Scientist: The site on this Mycobacterium aminoglycoside phosphotransferase domain-containing protein is mostly helical, with acidic side chains beside greasy ones. How does a nanobody satisfy carboxylates that favor water while covering leucines that avoid it?

The target is: MGRRDVFIAADRAAWEERPFQSLPPGARVAPGSADGQRSVDLIKQLARLRKQTKSPNQLVHGDLYGTVLFAGAAAPGVTDITPYWRPASWAAGVVVVDALSWGDADDGLIERWDALPEWPQMLLRALMFRLAVHALHPRSTAEAFPGLARTAALVRLVL

The starting nanobody is: QVQLVESGGGLVQAGASLRLSCAASGSTDSDRYTAMGWYRQAPGKQRELVAAIGRYRGYKNYADSVKGRFTISRDRAKNMVYLQMNSLKPEDTAVYYCNFRGPKGDEIEESWGQGTQVTVSS

The two are predicted to dock like this:
Amino acid sequence: MGRRDVFIAADRAAWEERPFQSLPPGARVAPGSADGQRSVDLIKQLARLRKQTKSPNQLVHGDLYGTVLFAGAAAPGVTDITPYWRPASWAAGVVVVDALSWGDADDGLIERWDALPEWPQMLLRALMFRLAVHALHPRSTAEAFPGLARTAALVRLVL
Amino acid sequence: QVQLVESGGGLVQAGASLRLSCAASGSTDSDRYTAMGWYRQAPGKQRELVAAIGRYRGYKNYADSVKGRFTISRDRAKNMVYLQMNSLKPEDTAVYYCNFRGPKGDEIEESWGQGTQVTVSS
């Protein structure tokens, strides 16, 4: 699976009716992802908490935090500069998920942009997106999962 | 484990107001993010969220059926959460439960009160 395909599949996992429904039946968690199956299991649990959203899509970048805050140092998770067709609040959600998971942000960040449209549901999809990247990308490391799991606990508190 | 004690329920006429209170005590995690809220269960129906509020009160969530009529608030210093219920309708009749959620490692720890009855007569 090529690099672009991982991020496309992760985006679909976060937004489509059933996570990983779009993957081929034999598709697997990448061999280099030590906690990939735990991520898949968590994504399936989180998917049951999704509600329909109404926020309009627009052209957004899904990786501003990694580009700006890590400045050439790799985040524990894998990042991509590919633009997406998704709500602006989702893109903000990805920034928040990254900051909480790998950027030493305090827990209170979960509420900072609560005025954005459908904020808890955008956080949920941002978290699912990052978990899916971790589960599918061959270069993702075991160090990515603990931060995502902590962030999952926080996101679940505000749903 | 967090213990929750509700108060303020009762019987009122349609159009009236009530204020529910919930006191939290026990093993509250004061340095981690937490949420509190109110759920309700009417006879023959499933328990449903009424309102929830985050530790710093930036997060608030209301069921569509109560938006504009109910207001949730939280006093962190007293470990209290309140539900101001205005313009009550007979369909608001239910047992109202206080809820506490906090992280425990990578998991969610959840606690419930015993419930307080709210009855709205027509």

Colleague: The structures and binding changes here are all computed from modelled interfaces, not measured. Numbering runs sequentially along each chain, without an antibody scheme.

Scientist: The binder's Pro103, in CDR3, only grazes target Leu157. Is binding better after p.Pro103Val, or not?

Colleague: Better, yes, as predicted. Valine meets target Ala153, Leu154 and Leu157, while binder Tyr33 gains Leu154 and Ala35 gains Leu157. Fuller hydrophobic burial probably outweighs losing the Arg32 salt bridge and Tyr33 backbone hydrogen bond to target Asp107. This becomes the working design.

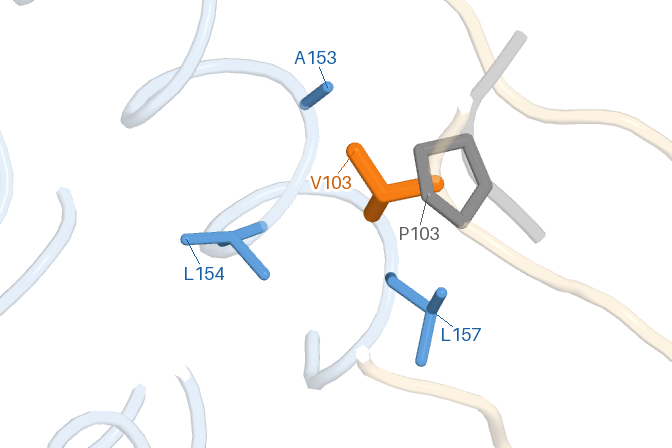
p.Pro103Val beside target Ala153, Leu154 and Leu157, with the old side chain gray, the new one orange and target residues blue. Throughout, dashed lines are the polar contacts of just the one model drawn; some don't hold up in repeat predictions, and the text doesn't count them.

Scientist: In CDR2, binder Arg57 hydrogen-bonds to target Glu111 through its backbone. Is p.Arg57Gly worth it?

Colleague: Probably, yes; a gain in binding is predicted. The backbone bond survives, and binder Tyr33 picks up target Gly108. Glycine's flexibility may help the loop settle around the carboxylate. The working design now carries both mutations.

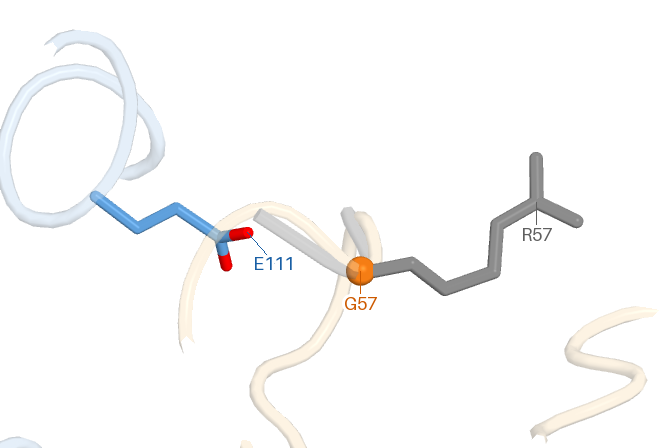
p.Arg57Gly near target Glu111.

Scientist: Binder Tyr59, also in CDR2, lies against target Glu111, Asp114 and Val158, bonding to Glu111 through its backbone and to Leu159's backbone through its hydroxyl. Is p.Tyr59Lys likely to make the binder stickier?

Colleague: No, it's predicted to be far less sticky. Lysine makes contacts of its own, including target Pro120 and Val158's backbone, but the Leu159 bond goes, as does binder Gly57's bond to Glu111. A flexible chain probably braces this loop less well than a ring. Tyrosine stays.

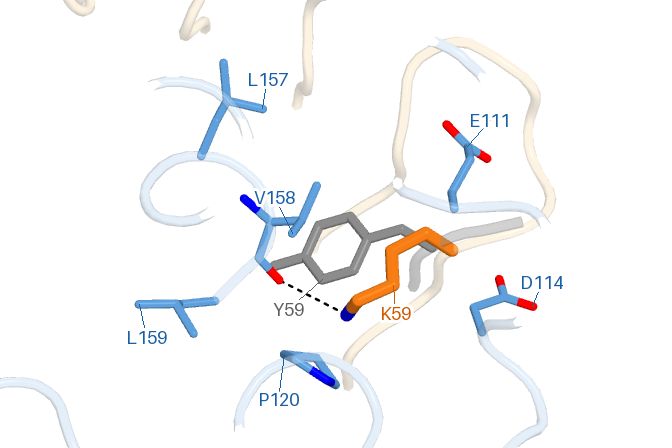
p.Tyr59Lys among target Glu111, Asp114, Pro120, Val158 and Leu159.

Scientist: In CDR1, binder Tyr33 touches target Asp107, Gly108, Ile110, Leu154, Leu157 and Val158, and hydrogen-bonds to Glu111. Is the p.Tyr33Phe candidate worse at binding than the working design?

Colleague: Yes, it's predicted to be worse. Most ring contacts remain, but the hydroxyl's bond to Glu111 disappears, along with those from the backbones of binder Arg55 and Gly57. The hydroxyl may hold the carboxylate in place for CDR2, so we keep it.

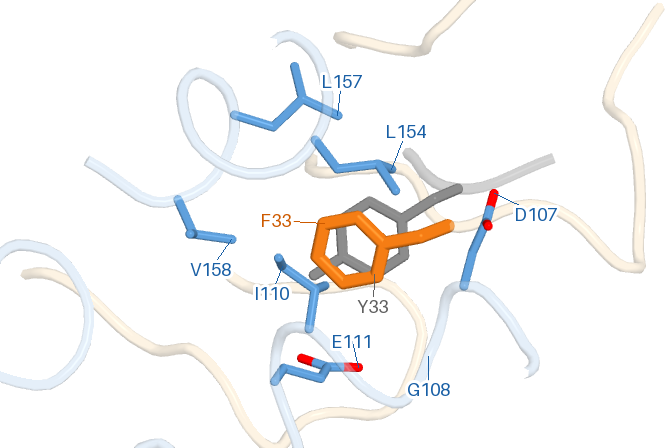
p.Tyr33Phe amid target Ile110, Glu111, Leu154, Leu157 and Val158.

Scientist: Binder Arg55, in CDR2, offers target Glu111 a backbone hydrogen bond. Does p.Arg55Tyr improve binding?

Colleague: It doesn't; predicted binding is about unchanged. Tyrosine makes the same bond, which needs no particular side chain.

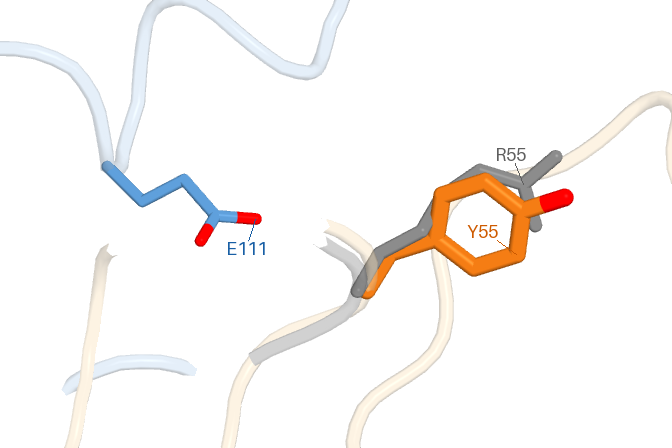
p.Arg55Tyr near target Glu111.

Scientist: And p.Arg55Lys, at that same backbone contact? Worth it?

Colleague: Not for binding; no change is expected. The bond persists, and binder Tyr56 gains one to target Asp107 while Tyr33 loses Gly108. The main chain seems to do the work here, and Arg55 stays.

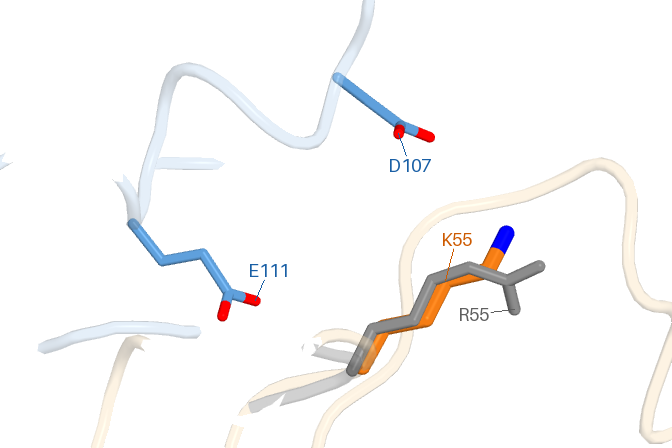
p.Arg55Lys with target Asp107 and Glu111.

Scientist: Binder Gly58 and Tyr59 both bond to target Glu111 through their backbones, Tyr59 also reaches Val158 and Leu159, and the binder's Glu107, in CDR3, brushes target Ala153. Are p.Gly58Asp, p.Tyr59Phe and p.Glu107Val together likely to make it stickier?

Colleague: No, far less sticky by prediction, and no reliable bound arrangement emerges. Aspartate could repel target Glu111 and Asp114, and phenylalanine lacks the hydroxyl, but no single mutation can be blamed. None is kept.

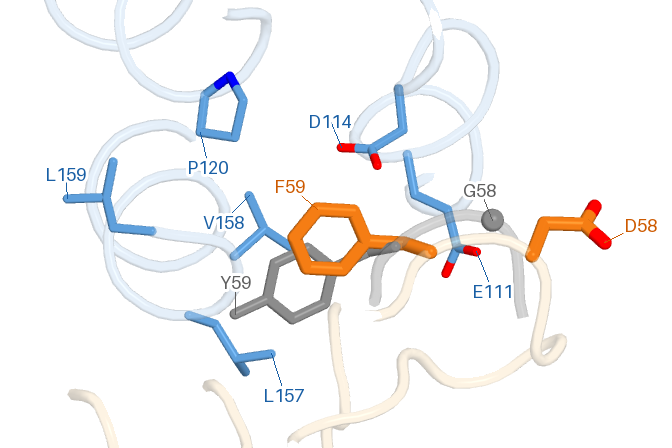
p.Tyr59Phe and p.Gly58Asp overlaid on the working design's pose, near target Glu111, Asp114, Val158 and Leu159.

Scientist: Binder Gly58 has only that backbone bond to target Glu111. Is the p.Gly58Ser candidate worse than the working design?

Colleague: No, their predicted binding is comparable. Serine adds hydrogen bonds to Glu111's side chain and backbone, but these may merely replace bonds to water. It isn't adopted here.

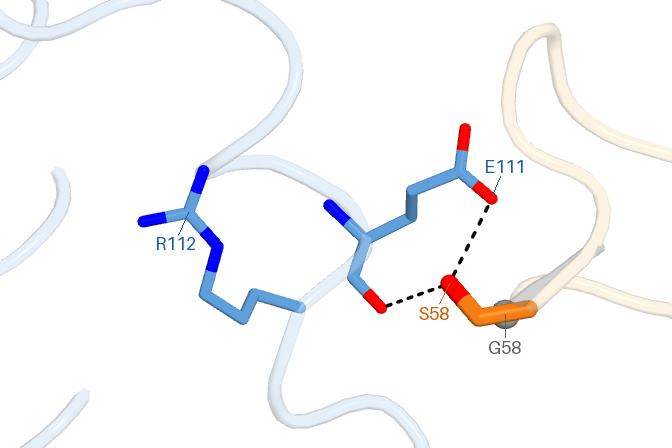
p.Gly58Ser beside target Glu111 and Arg112.

Scientist: Binder Thr34, in CDR1, scarcely reaches target Leu157. Is binding better after p.Thr34His?

Colleague: Not better; about the same is predicted. Histidine stays equally peripheral. Binder Tyr56 gains a bond to target Asp107, while Tyr33 loses Gly108 and Ala35 loses Leu157, perhaps an even trade. Thr34 stays.

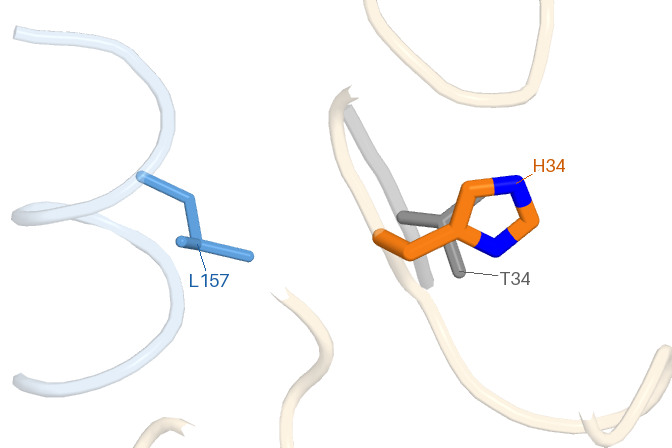
p.Thr34His near target Leu157.

Scientist: Binder Gly102, in CDR3, also just skims target Leu157. Is p.Gly102Tyr worthwhile?

Colleague: Not for binding, where no change is expected. The ring finds no real purchase on the target, and binder Ala35 slips off Leu157. The working design stands.

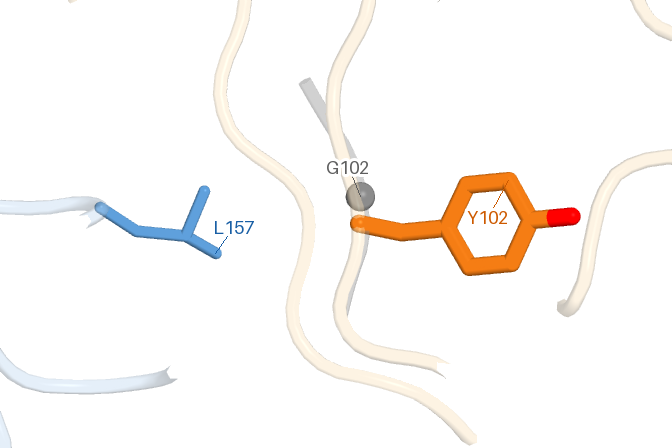
p.Gly102Tyr near target Leu157.

Scientist: In CDR1, binder Tyr33 spans target Glu111 and the leucines, Thr34 grazes Leu157, and Ala35 rests against it. Would p.Tyr33His, p.Thr34Leu and p.Ala35Tyr together make it stickier?

Colleague: No, likely far less sticky, with no dependable placement on the target. Losing the tyrosine at 33 or crowding position 35 could explain it, though their effects can't be separated. The set is dropped.

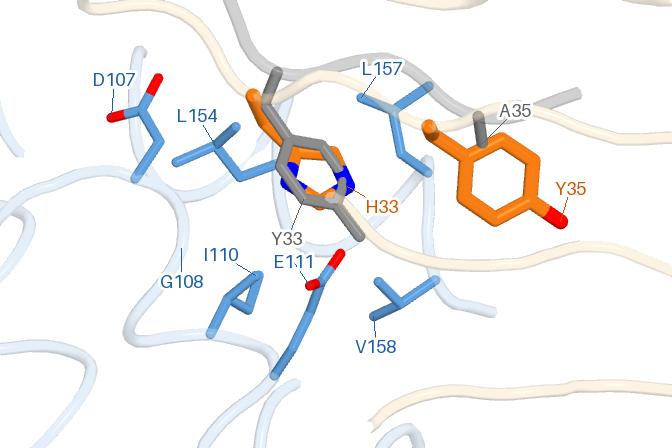
p.Tyr33His and p.Ala35Tyr with target Ile110, Glu111, Leu154 and Leu157.

Scientist: Back at binder Gly102 and its faint contact with target Leu157, is p.Gly102Gln worse than the working design?

Colleague: No, they're predicted to be comparable. Glutamine, like tyrosine, hardly engages Leu157, suggesting that side chains here miss the target. We leave it.

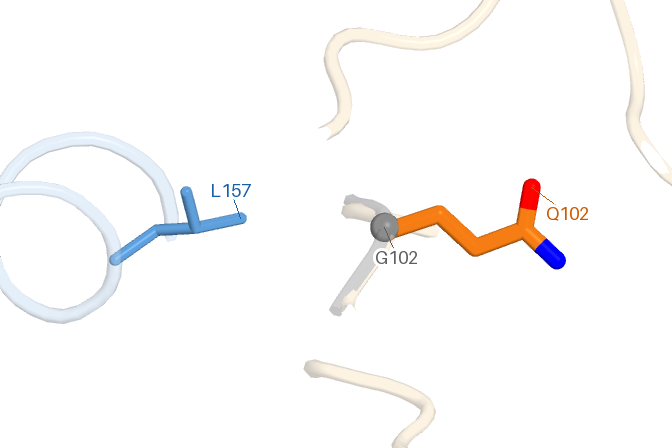
p.Gly102Gln near target Leu157.

Scientist: Binder Asp31, in CDR1, has no lasting contact with the target. Is binding better after p.Asp31Glu?

Colleague: No, it's about unchanged in the prediction. The longer acid still finds no partner, so it isn't kept.

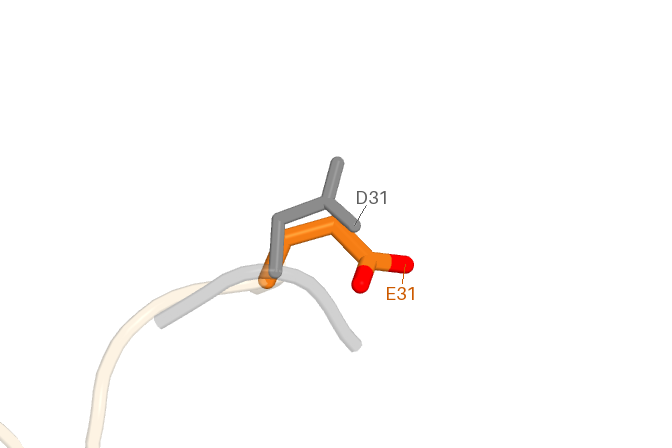
p.Asp31Glu, with no target residue close enough to draw.

Scientist: What about p.Tyr33Arg, replacing the binder ring that covers target Ile110 and the leucines and bonds to Glu111? Worth it?

Colleague: Probably not; binding is predicted to fall sharply, and the model can't place the binder with confidence. Arginine could pair with an acid, but would presumably bury charge among hydrophobic residues. Tyr33 stays.

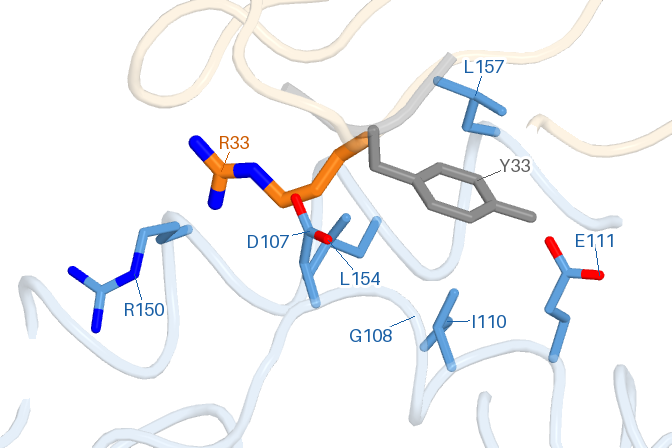
p.Tyr33Arg overlaid on the working design's pose, among target Asp107, Ile110, Glu111, Leu154 and Leu157.

Scientist: Binder Gly54, in CDR2, makes only glancing contact with target Glu111. Is p.Gly54Ser likely to add stickiness?

Colleague: No, likely about unchanged. Serine bonds to Glu111 and binder Tyr59 reaches target Trp119, but the Gly57 and Tyr59 backbones release Glu111. That looks like donors trading places, and Gly54 remains.

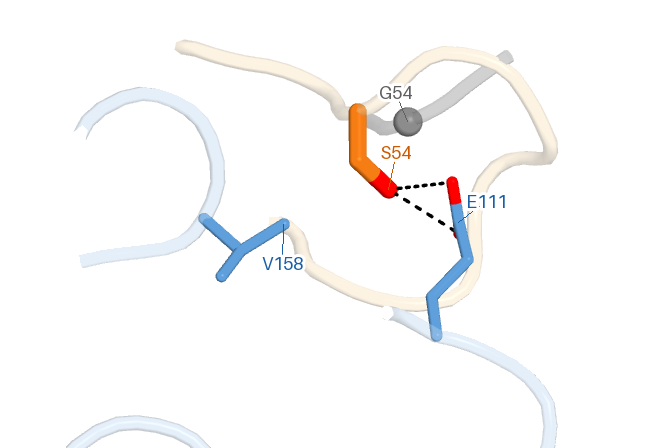
p.Gly54Ser beside target Glu111 and Val158.

Scientist: Is p.Asp31Arg, reversing the charge at that binder position with no steady partner, worse than the working design?

Colleague: No, comparable binding is predicted. Arginine makes no lasting contact either, so this position is probably too remote for charge to matter. Asp31 stays.

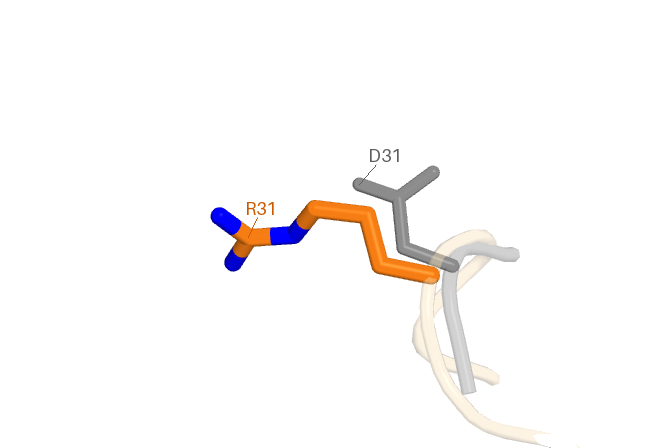
p.Asp31Arg, with no target residue near enough to show.

Scientist: Binder Thr34 sits at the fringe of target Leu157. Is binding better after p.Thr34Asn, or not?

Colleague: Not better; no real shift is predicted. As with histidine, the contact remains marginal and binder Ala35 loses Leu157. The position seems to contribute little, and threonine stays.

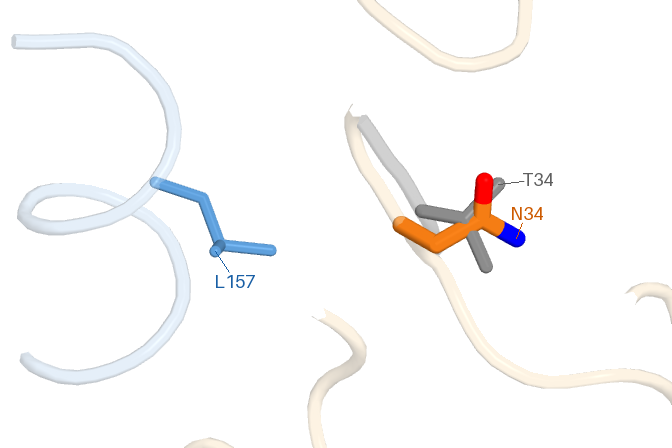
p.Thr34Asn near target Leu157.

Scientist: Binder Ala35 touches target Leu157, Gly58's backbone bonds to Glu111, and Gly102 skims Leu157. Are p.Ala35Val, p.Gly58Ser and p.Gly102Tyr worth combining?

Colleague: Probably, yes; a gain in binding is predicted. Val35 lies against Leu157, Ser58 bonds to both Glu111 and Asp114, and Tyr102 remains marginal. Valine may fit the leucine more snugly, but it has no candidate of its own, and the other mutations, each neutral alone, may help in combination. All three join the working design.

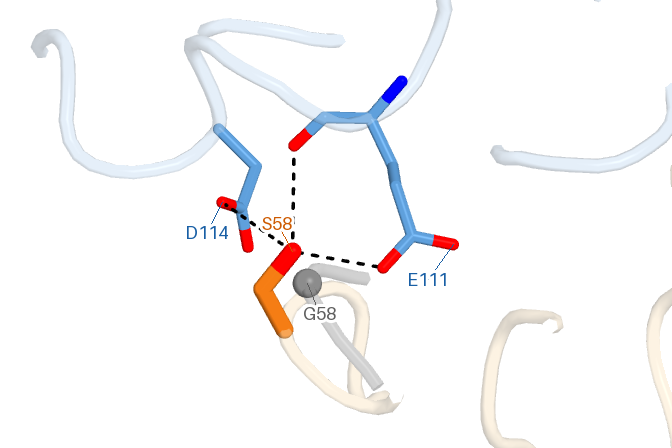
p.Gly58Ser with target Glu111 and Asp114.

Scientist: Which design comes out best overall?

Colleague: That one, carrying p.Ala35Val, p.Arg57Gly, p.Gly58Ser, p.Gly102Tyr and p.Pro103Val. Its interface is confidently modelled, and its predicted binding is far better than the starting design's.

Its sequence is: QVQLVESGGGLVQAGASLRLSCAASGSTDSDRYTVMGWYRQAPGKQRELVAAIGRYGSYKNYADSVKGRFTISRDRAKNMVYLQMNSLKPEDTAVYYCNFRYVKGDEIEESWGQGTQVTVSS

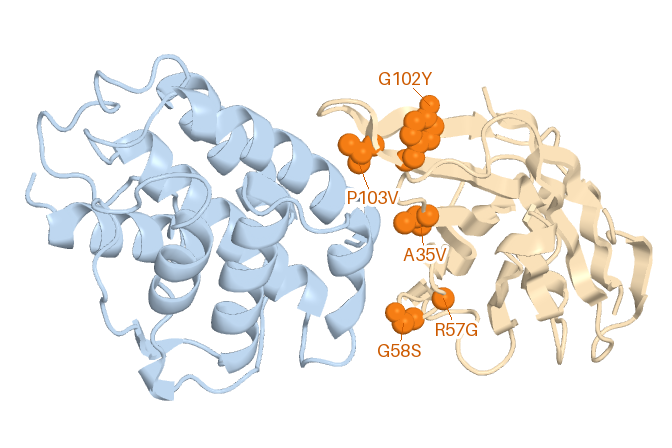
The whole final complex, with the target pale blue, the binder pale orange and side chains that differ from the start as orange spheres.

Scientist: So what does this target want from a binder?

Colleague: The predictions favor surrounding target Glu111 with hydrogen bonds from the binder's backbone at positions 55 to 59. Side-chain charge seems dispensable at 55, glycine suits 57, and serine fits at 58. They also favor covering target Leu157 and its hydrophobic neighbors, with valine at binder 103, a compact nonpolar residue at 35, and Arg101 and Ile108 alongside.

Binder Tyr33 links the two regions, apparently needing both ring and hydroxyl, and Tyr59 is favored beside target Val158. Avoid long positive side chains at either tyrosine, however inviting the nearby acids look. An acid at 58 and a bulky ring at 35 are suspect, though the evidence comes only from combined mutations. Single changes at binder 31, 34, 54 and 102 offer little predicted gain.